# Substitutions in a minibinder against the ferric uptake regulation protein

The surface covered here is a mostly helical patch on the ferric uptake regulation protein from Hydrogenothermaceae, where an exposed tyrosine lies among arginines and glutamates. An 88-residue minibinder meets it mainly through helix 1, with some help from helix 3.

Target sequence: MKKSELLKEFKHYIKKSGLKYTPQREAIFRKIISTKGHFEIEDLIHKIKTKNMSVSRATVYRTLNILKEMGLVNEVIKYGNKTIYEVALKEHHDHLICKKCGKIIEFHSDEIEKLQDKICNKYDFKPEFHRLEIFGICKECRQK

Starting binder: NERRKRLMNDDEAEIEVAEYLMRLAKKNGSPLYPILKEAKEMLLAMRKAYKSGEMSDDEFSAELKKISKMLDAVDDELADEIKAAENQ

Folding the sequences together gives this model.
């Protein structure tokens, strides 16, 4: 989906939610959507404030929550005091998470999807979505 | 319904801000820590009162705005303290 189409969806959602569409919310939206890979919210806020954008920390958190409601941002993991997010514009994927260093490896497996379908069929269960996180120790941490 | 959803979102955002600023204040030995702790406690108490119906939409909104302004001011002050300490 193009950035211009995403911005239109964001504007529409803000107005439908009874909220004011402001330059601050647009700037935050554009920064988040352009973020590659995974991000932590305080790192994002630091980057926004460093570029002299006049936004409050609370406004960034509120905008992030709106994007989570829209399905445009996913919470990947909450680890200690940090929450790691990703922009949900990629195809569905699952995660391997290193408990020692925090490395996050994206993966997709058709075989796992088929098995999930078989299990749902066995129990006459209508799946809507799934999340699979596998916690363990990455190659690099295992070799230390 | 929609207003309730937005007010709960705003409250959650303010709690997350307070929690971050508390950790930052504690790490840096800032005298602002007690003020931030009290703000978080107020936000949690307000959430409970709002969910139970003891606090109206208008009352909750007004109190959230007050705490939000105070947290913004403390955020700026804490940033100034940290910057000053880095220049020592």
């Amino acid at each position: 989906m193009k950035k211009s189409e995403l911005l239109k969806e964001f504007k529409h959602y803000i107005k439908k939610s009874g909220l004011k569409y402001t330059p601050q919310r647009e700037a935050i939206f554009r920064k988040i959507i352009s973020t590659k890979g995974h991000f932590e919210i305080e790192d994002l806020i630091h980057k926004i404030k460093t570029k002299n954008m006049s936004v409050s920390r609370a406004t960034v958190y509120r905008t992030l929550n709106i994007l989570k409601e829209m399905g445009l941002v996913n919470e990947v993991i909450k680890y200690g005091n940090k929450t790691i997010y990703e922009v949900a514009l990629k195809e569905h994927h699952d995660h391997l998470i290193c408990k020692k260093c925090g490395k996050i490896i994206e993966f997709h497996s058709d075989e796992i999807e088929k098995l999930q379908d078989k299990i749902c069929n066995k129990y006459d269960f209508k799946p809507e979505f799934h999340r699979l996180e596998i916690f363990g120790i990455c190659k690099e941490c295992r070799q230390k | 319904n929609e207003r309730r959803k937005r007010l709960m979102n705003d409250d959650e955002a303010e709690i997350e801000v307070a929690e971050y600023l508390m950790r930052l204040a504690k790490k840096n030995g800032s005298p602002l820590y007690p003020i931030l702790k009290e703000a978080k406690e107020m936000l949690l108490a307000m959430r409970k009162a709002y969910k139970s119906g003891e606090m109206s939409d208008d009352e909750f909104s007004a109190e959230l705005k007050k705490i939000s302004k105070m947290l913004d001011a403390v955020d700026d002050e804490l940033a100034d303290e940290i910057k000053a300490a880095e220049n020592q």

All structures and binding effects described here are computed, not measured. Each mutant is made from, and compared with, the best design so far, called the incumbent. Target residues are labelled as such; all others are the binder's.

## E2D/N9M/R23Q

In the starting design, E2 rests against target S17, N9 against target N65 and R23 against target N81. The mutant is predicted to bind more weakly. M9 adds contact with target E69, but D2 has no lasting partner, Q23 only grazes target N81, and A13 loses its packing with target Y61. The losses probably outweigh the gain.

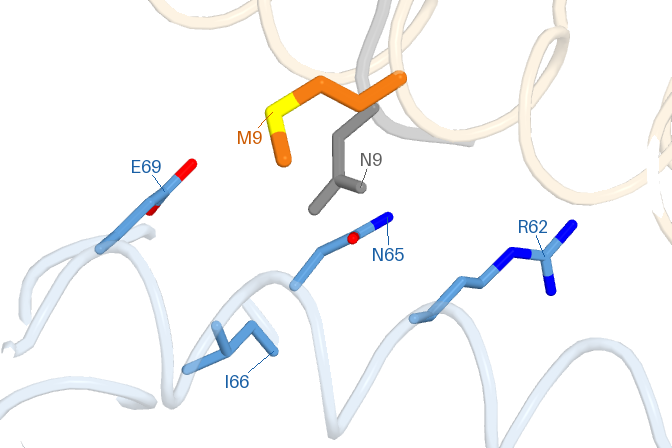
N9M near target N65 and E69, with the old side chain gray, the new one orange and target residues blue. Dashes in these pictures mark polar contacts in a single prediction; some don't hold up in repeat predictions, and the text doesn't count them.

## E2R/L21F/R23Y

E2 and R23 again lose their original side chains, along with L21, which brushes target R57. Predicted binding is greatly reduced. The mutant cannot be placed reliably on the target, so contacts offer no explanation.

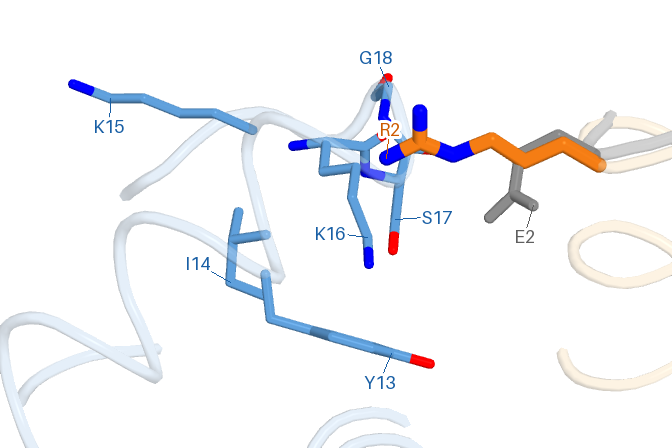
E2R near target K16 and S17, overlaid on the incumbent's pose.

## K5Q/A13P/Y20H

K5 forms a salt bridge with target E69, A13 lies against target Y61 and R62, and Y20 against target E42 and R57. These substitutions are expected to hurt badly, and no dependable binding mode emerges. Proline lacks a backbone NH and may disrupt helix 1.

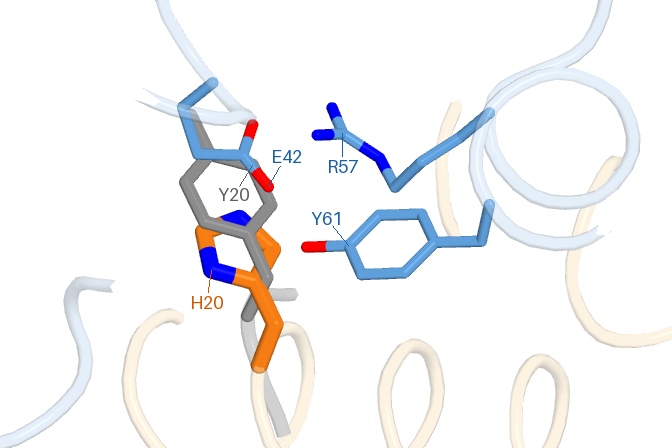
Y20H beside target E42, R57 and Y61.

## E2H/N9Q/E16M

E2 touches target S17, N9 target N65, and E16 target Y61. Predicted binding is reduced. Q9 hydrogen-bonds to target E69 and M16 stays against target Y61, but H2 finds no stable contact. An added hydrogen bond need not improve the whole design.

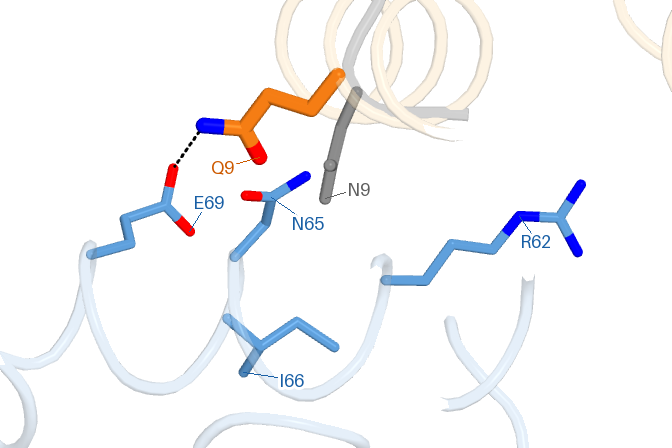
N9Q near target N65 and E69.

## R6S/E16L/Y20N

R6 leans on target L19 and pairs with target E69, while E16 and Y20 flank the target's Y61 and R57. The mutant is predicted to bind much more weakly, with an uncertain placement. Losing both a charge pair and an aromatic ring may leave too little to hold it.

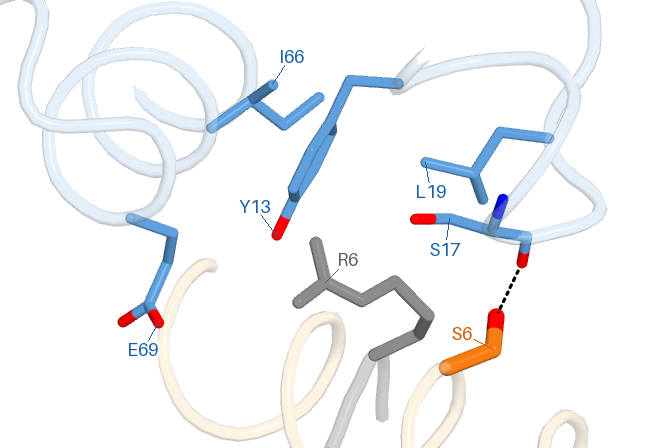
R6S near target L19 and E69.

## R6I/E16W/D72L

Three charged residues become hydrophobic: R6, the partner of target E69; E16, against target Y61; and D72, just reaching target S56. Predicted binding drops sharply, and the complex has no well-defined arrangement. Such a charged surface may offer these greasy side chains little in return.

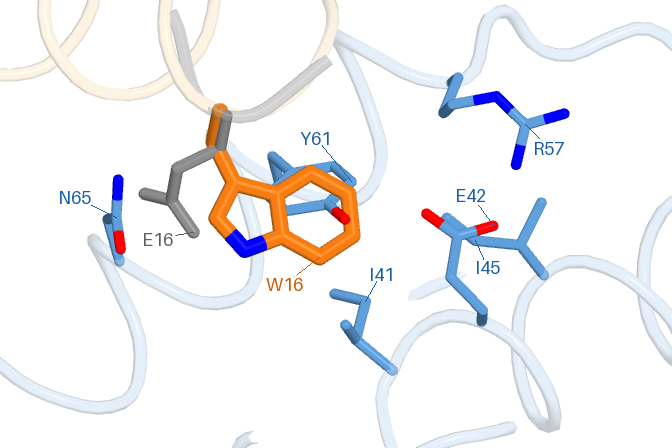
E16W near target R57 and Y61, overlaid on the incumbent's pose.

## D10W/E16Q/L21V

D10 makes a salt bridge with target R62, E16 meets target Y61, and L21 skims target R57. The combination is expected to hurt greatly. No reliable pose is found, though tryptophan could not replace the charge that D10 offers the arginine.

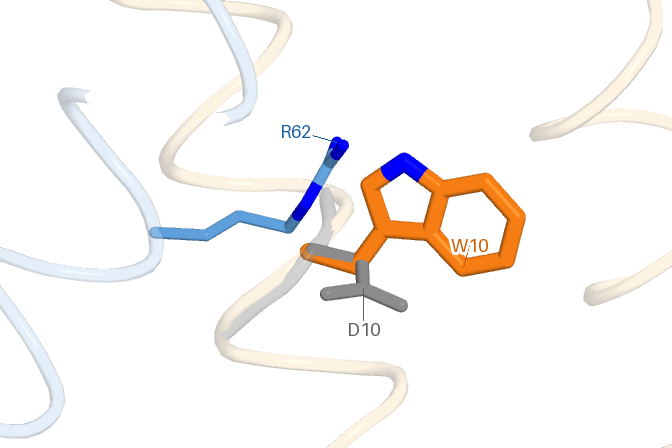
D10W beside target R62, overlaid on the incumbent's pose.

## M70I/V74L/D76K

M70, V74 and D76 lie in helix 3, and none has a persistent contact with the target. Predicted binding is improved, and this mutant becomes the incumbent. The new residues also stay off the target, so contacts do not explain the gain. Better packing or stability within the binder is one possibility.

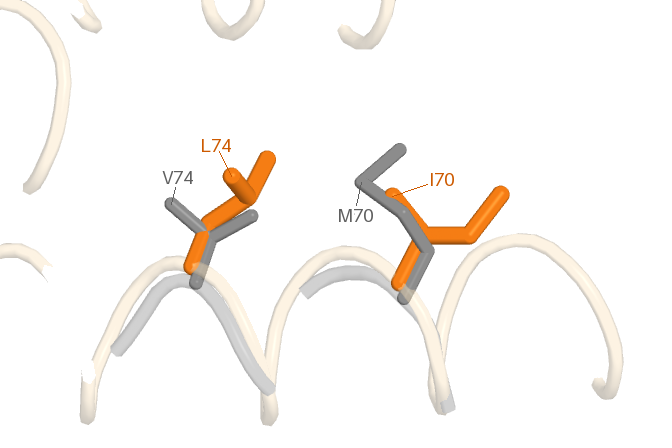
M70I and V74L, with no target residue close enough to draw.

## D10V/A13K/L21S

D10 pairs with target R62, A13 now lightly touches target A58, Y61 and R62, and L21 brushes target R57. The mutant is predicted to bind far more weakly and cannot be positioned with confidence. Removing an acid and adding a lysine near target R62 may turn attraction into repulsion.

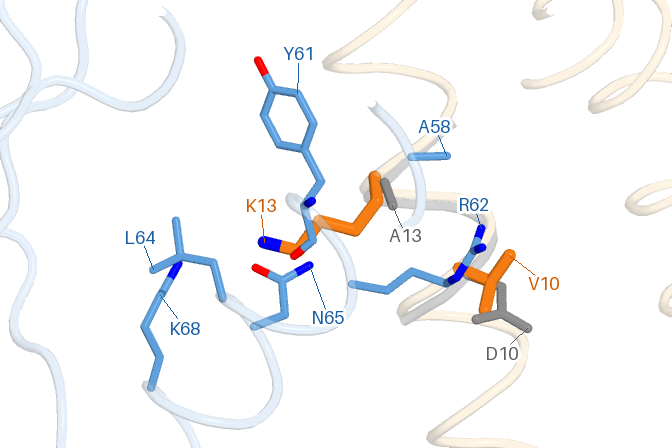
A13K and D10V near target Y61 and R62, overlaid on the incumbent's pose.

## A13T/V17I/Y20S

These positions run along one face of helix 1. A13 grazes target A58, Y61 and R62, V17 sits against target R57, A58 and Y61, and Y20 covers target E42 and R57. The mutant is predicted to bind more tightly and takes over as incumbent.

The binder shifts. T13 nestles against target Y61, R62 and N65, and I17 against target A58, Y61 and R62. S20 hydrogen-bonds to target E42, R57 and Y61. In helix 3, D72 gains a salt bridge with target R62, and D75 a hydrogen bond to the backbone of target R57. In exchange, K5 and R6 release target E69, and D10 comes near that like charge. Slightly larger side chains at 13 and 17, with a small polar one at 20, may let both helices seat better.

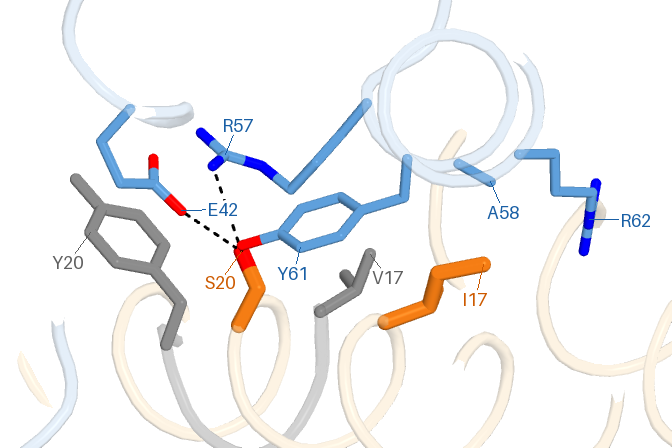
V17I and Y20S among target E42, R57, A58, Y61 and R62.

## T13A/I17A/S20F

T13 and I17 lie against target Y61 and R62, and S20 hydrogen-bonds to target E42, R57 and Y61. Predicted binding is greatly reduced. The pose moves again: F20 covers target E42 and R57 without the hydrogen bonds, A13 misses target N65, and A17 rests only on target R57. K5 and R6 regain target E69, but the recent gains at D72 and D75 vanish. This suggests that the central fit matters more than those outlying salt bridges.

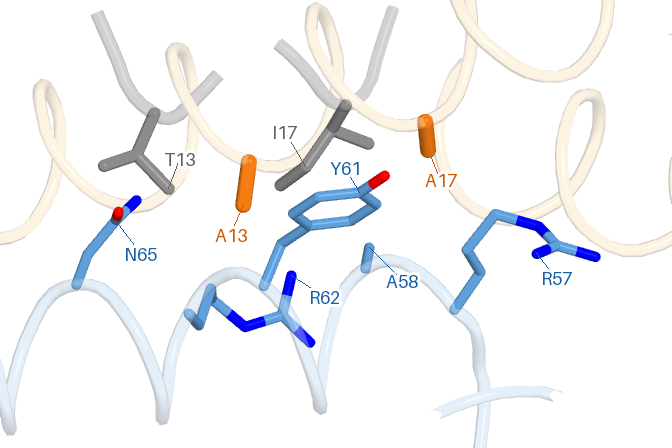
T13A and I17A near target R57, Y61 and R62.

## E14Y/R23T/D72E

E14 and D72 both form salt bridges with target R62, and R23 touches target N81. These substitutions are expected to hurt severely, and the binding mode becomes uncertain. Removing one acid and lengthening the other may spoil the pairing with target R62.

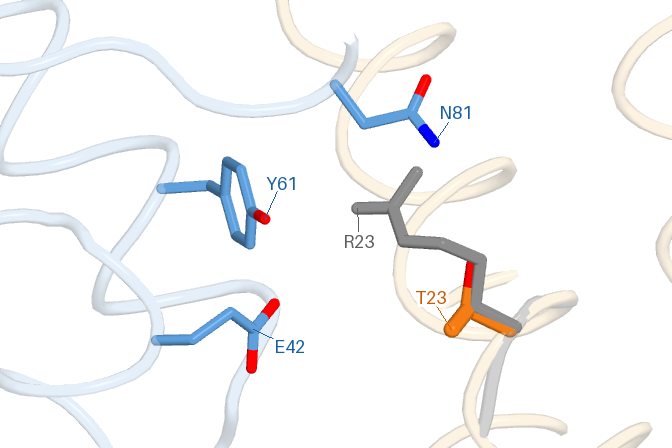
R23T near target E42 and N81, overlaid on the incumbent's pose.

## D10Q/E16M/S61A

D10 sits near the like charge of target E69, E16 rests on target Y61, and S61 in helix 3 has no regular target partner. The mutant is predicted to bind more tightly and becomes the incumbent. Neutral Q10 just reaches target N65, M16 lies against the tyrosine ring, and A61 stays off the target. Relief of charge repulsion is a plausible cause. E16M also appears in an earlier, less favorable mutant, and its own effect is not isolated.

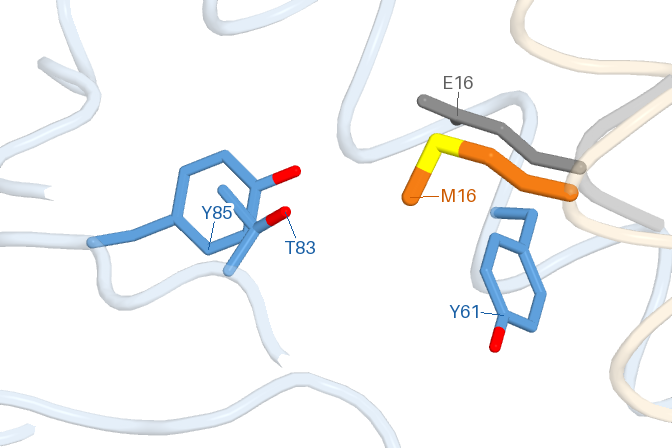
E16M near target Y61, T83 and Y85.

## T13S/E14Q/I17W

T13 and I17 fit against target Y61 and R62, while E14 pairs with that arginine. Predicted binding falls steeply, with no trustworthy pose. Tryptophan may be too bulky here, serine gives up a methyl group, and glutamine removes the charge.

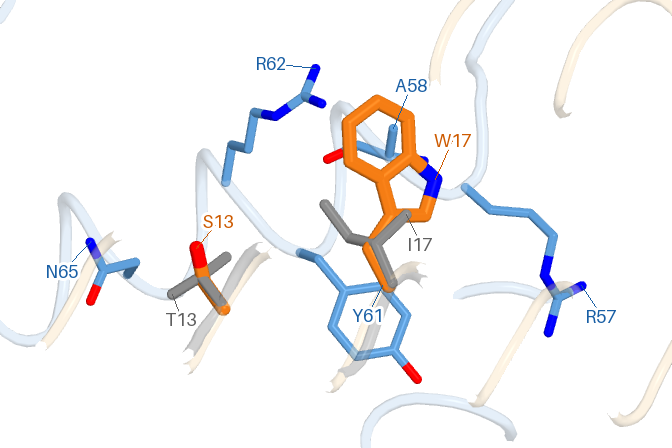
I17W and T13S near target A58, Y61 and R62, overlaid on the incumbent's pose.

## E12R/E14D/D75E

E12 pairs with target K78 and E14 with target R62; D75 hydrogen-bonds to the backbone of target R57 and A58. The mutant is predicted to bind much more weakly. D14 and E75 preserve those interactions, but R12 faces the positive target K68 and K78, despite finding target E75. T13 also loses target N65, L24 loses target R57, and S68 loses its backbone bond to target R62. The charge reversal is a likely contributor.

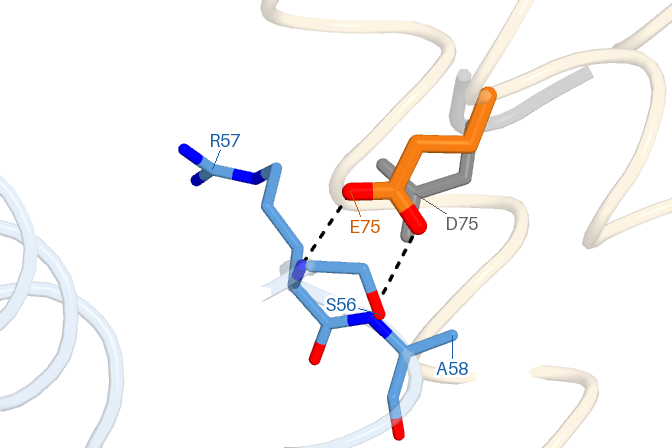
D75E beside target S56, R57 and A58.

## N9H/Q10F/M16P

N9 and Q10 lightly touch target N65, and M16 lies against target Y61. The changes are expected to hurt considerably. H9 hydrogen-bonds to target N65, E12 gains target K68 and P16 still meets target Y61, but F10 has no lasting contact. T13 slips off the tyrosine and S68 loses a hydrogen bond to target R62, perhaps because proline distorts helix 1.

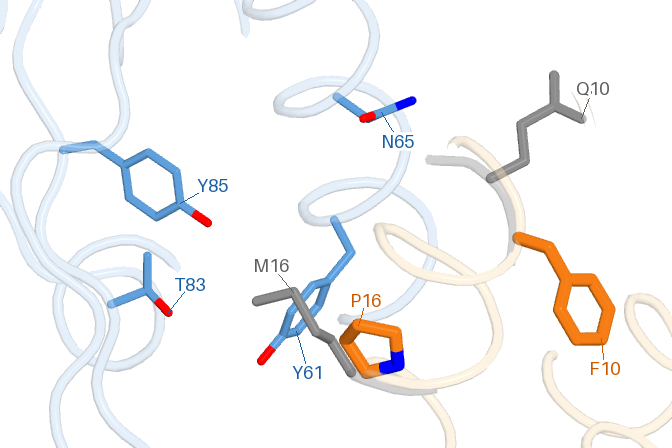
M16P and Q10F near target Y61 and N65.

## S20G/L24F/D72S

S20 hydrogen-bonds to target E42 and R57, L24 leans on target R57, and D72 pairs with target R62. Predicted binding is far weaker, and the placement is unreliable. Loss of the hydroxyl at 20 and the charge at 72 could both contribute.

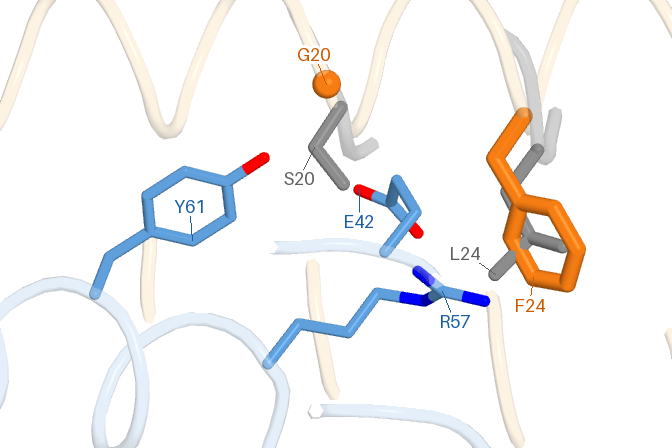
S20G and L24F near target E42, R57 and Y61.

## What the target wants

The best design carries M70I/V74L/D76K, A13T/V17I/Y20S and D10Q/E16M/S61A. It is predicted to bind much more tightly than the start, with a confidently modelled interface.

Final binder: NERRKRLMNQDETEIMIAESLMRLAKKNGSPLYPILKEAKEMLLAMRKAYKSGEMSDDEFAAELKKISKILDALDKELADEIKAAENQ

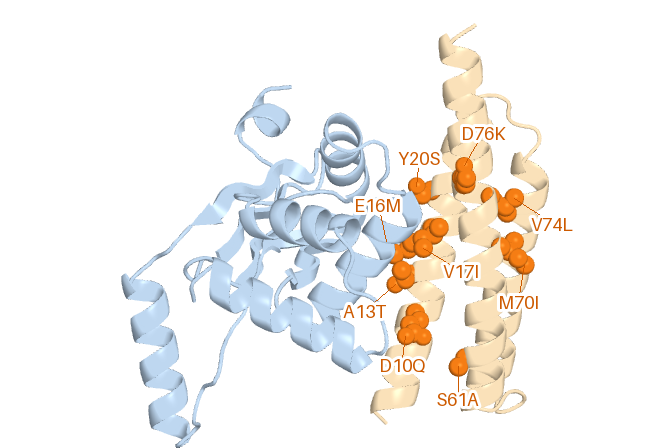
The final complex, with the target pale blue, the binder pale orange and side chains that differ from the start as orange spheres.

Because substitutions come in groups, preferences at single positions remain inferences. The predictions favor medium-sized, uncharged side chains around target Y61, as in T13, M16 and I17. They favor a small hydroxyl at position 20, bonding to target E42 and R57, with L24 against that arginine.

Around this center, they favor complementary charges: E14 and D72 for target R62, E12 for target K78, R23 for target E42 and R6 for target E69. In helix 3, S68 adds hydrogen bonds to target R62, and D75 to the backbone of target R57 and A58.

The predictions argue against proline in helix 1, bulky aromatics at 16 or 17, stripping the acids that face target R62, and like charges near target E69 or K78.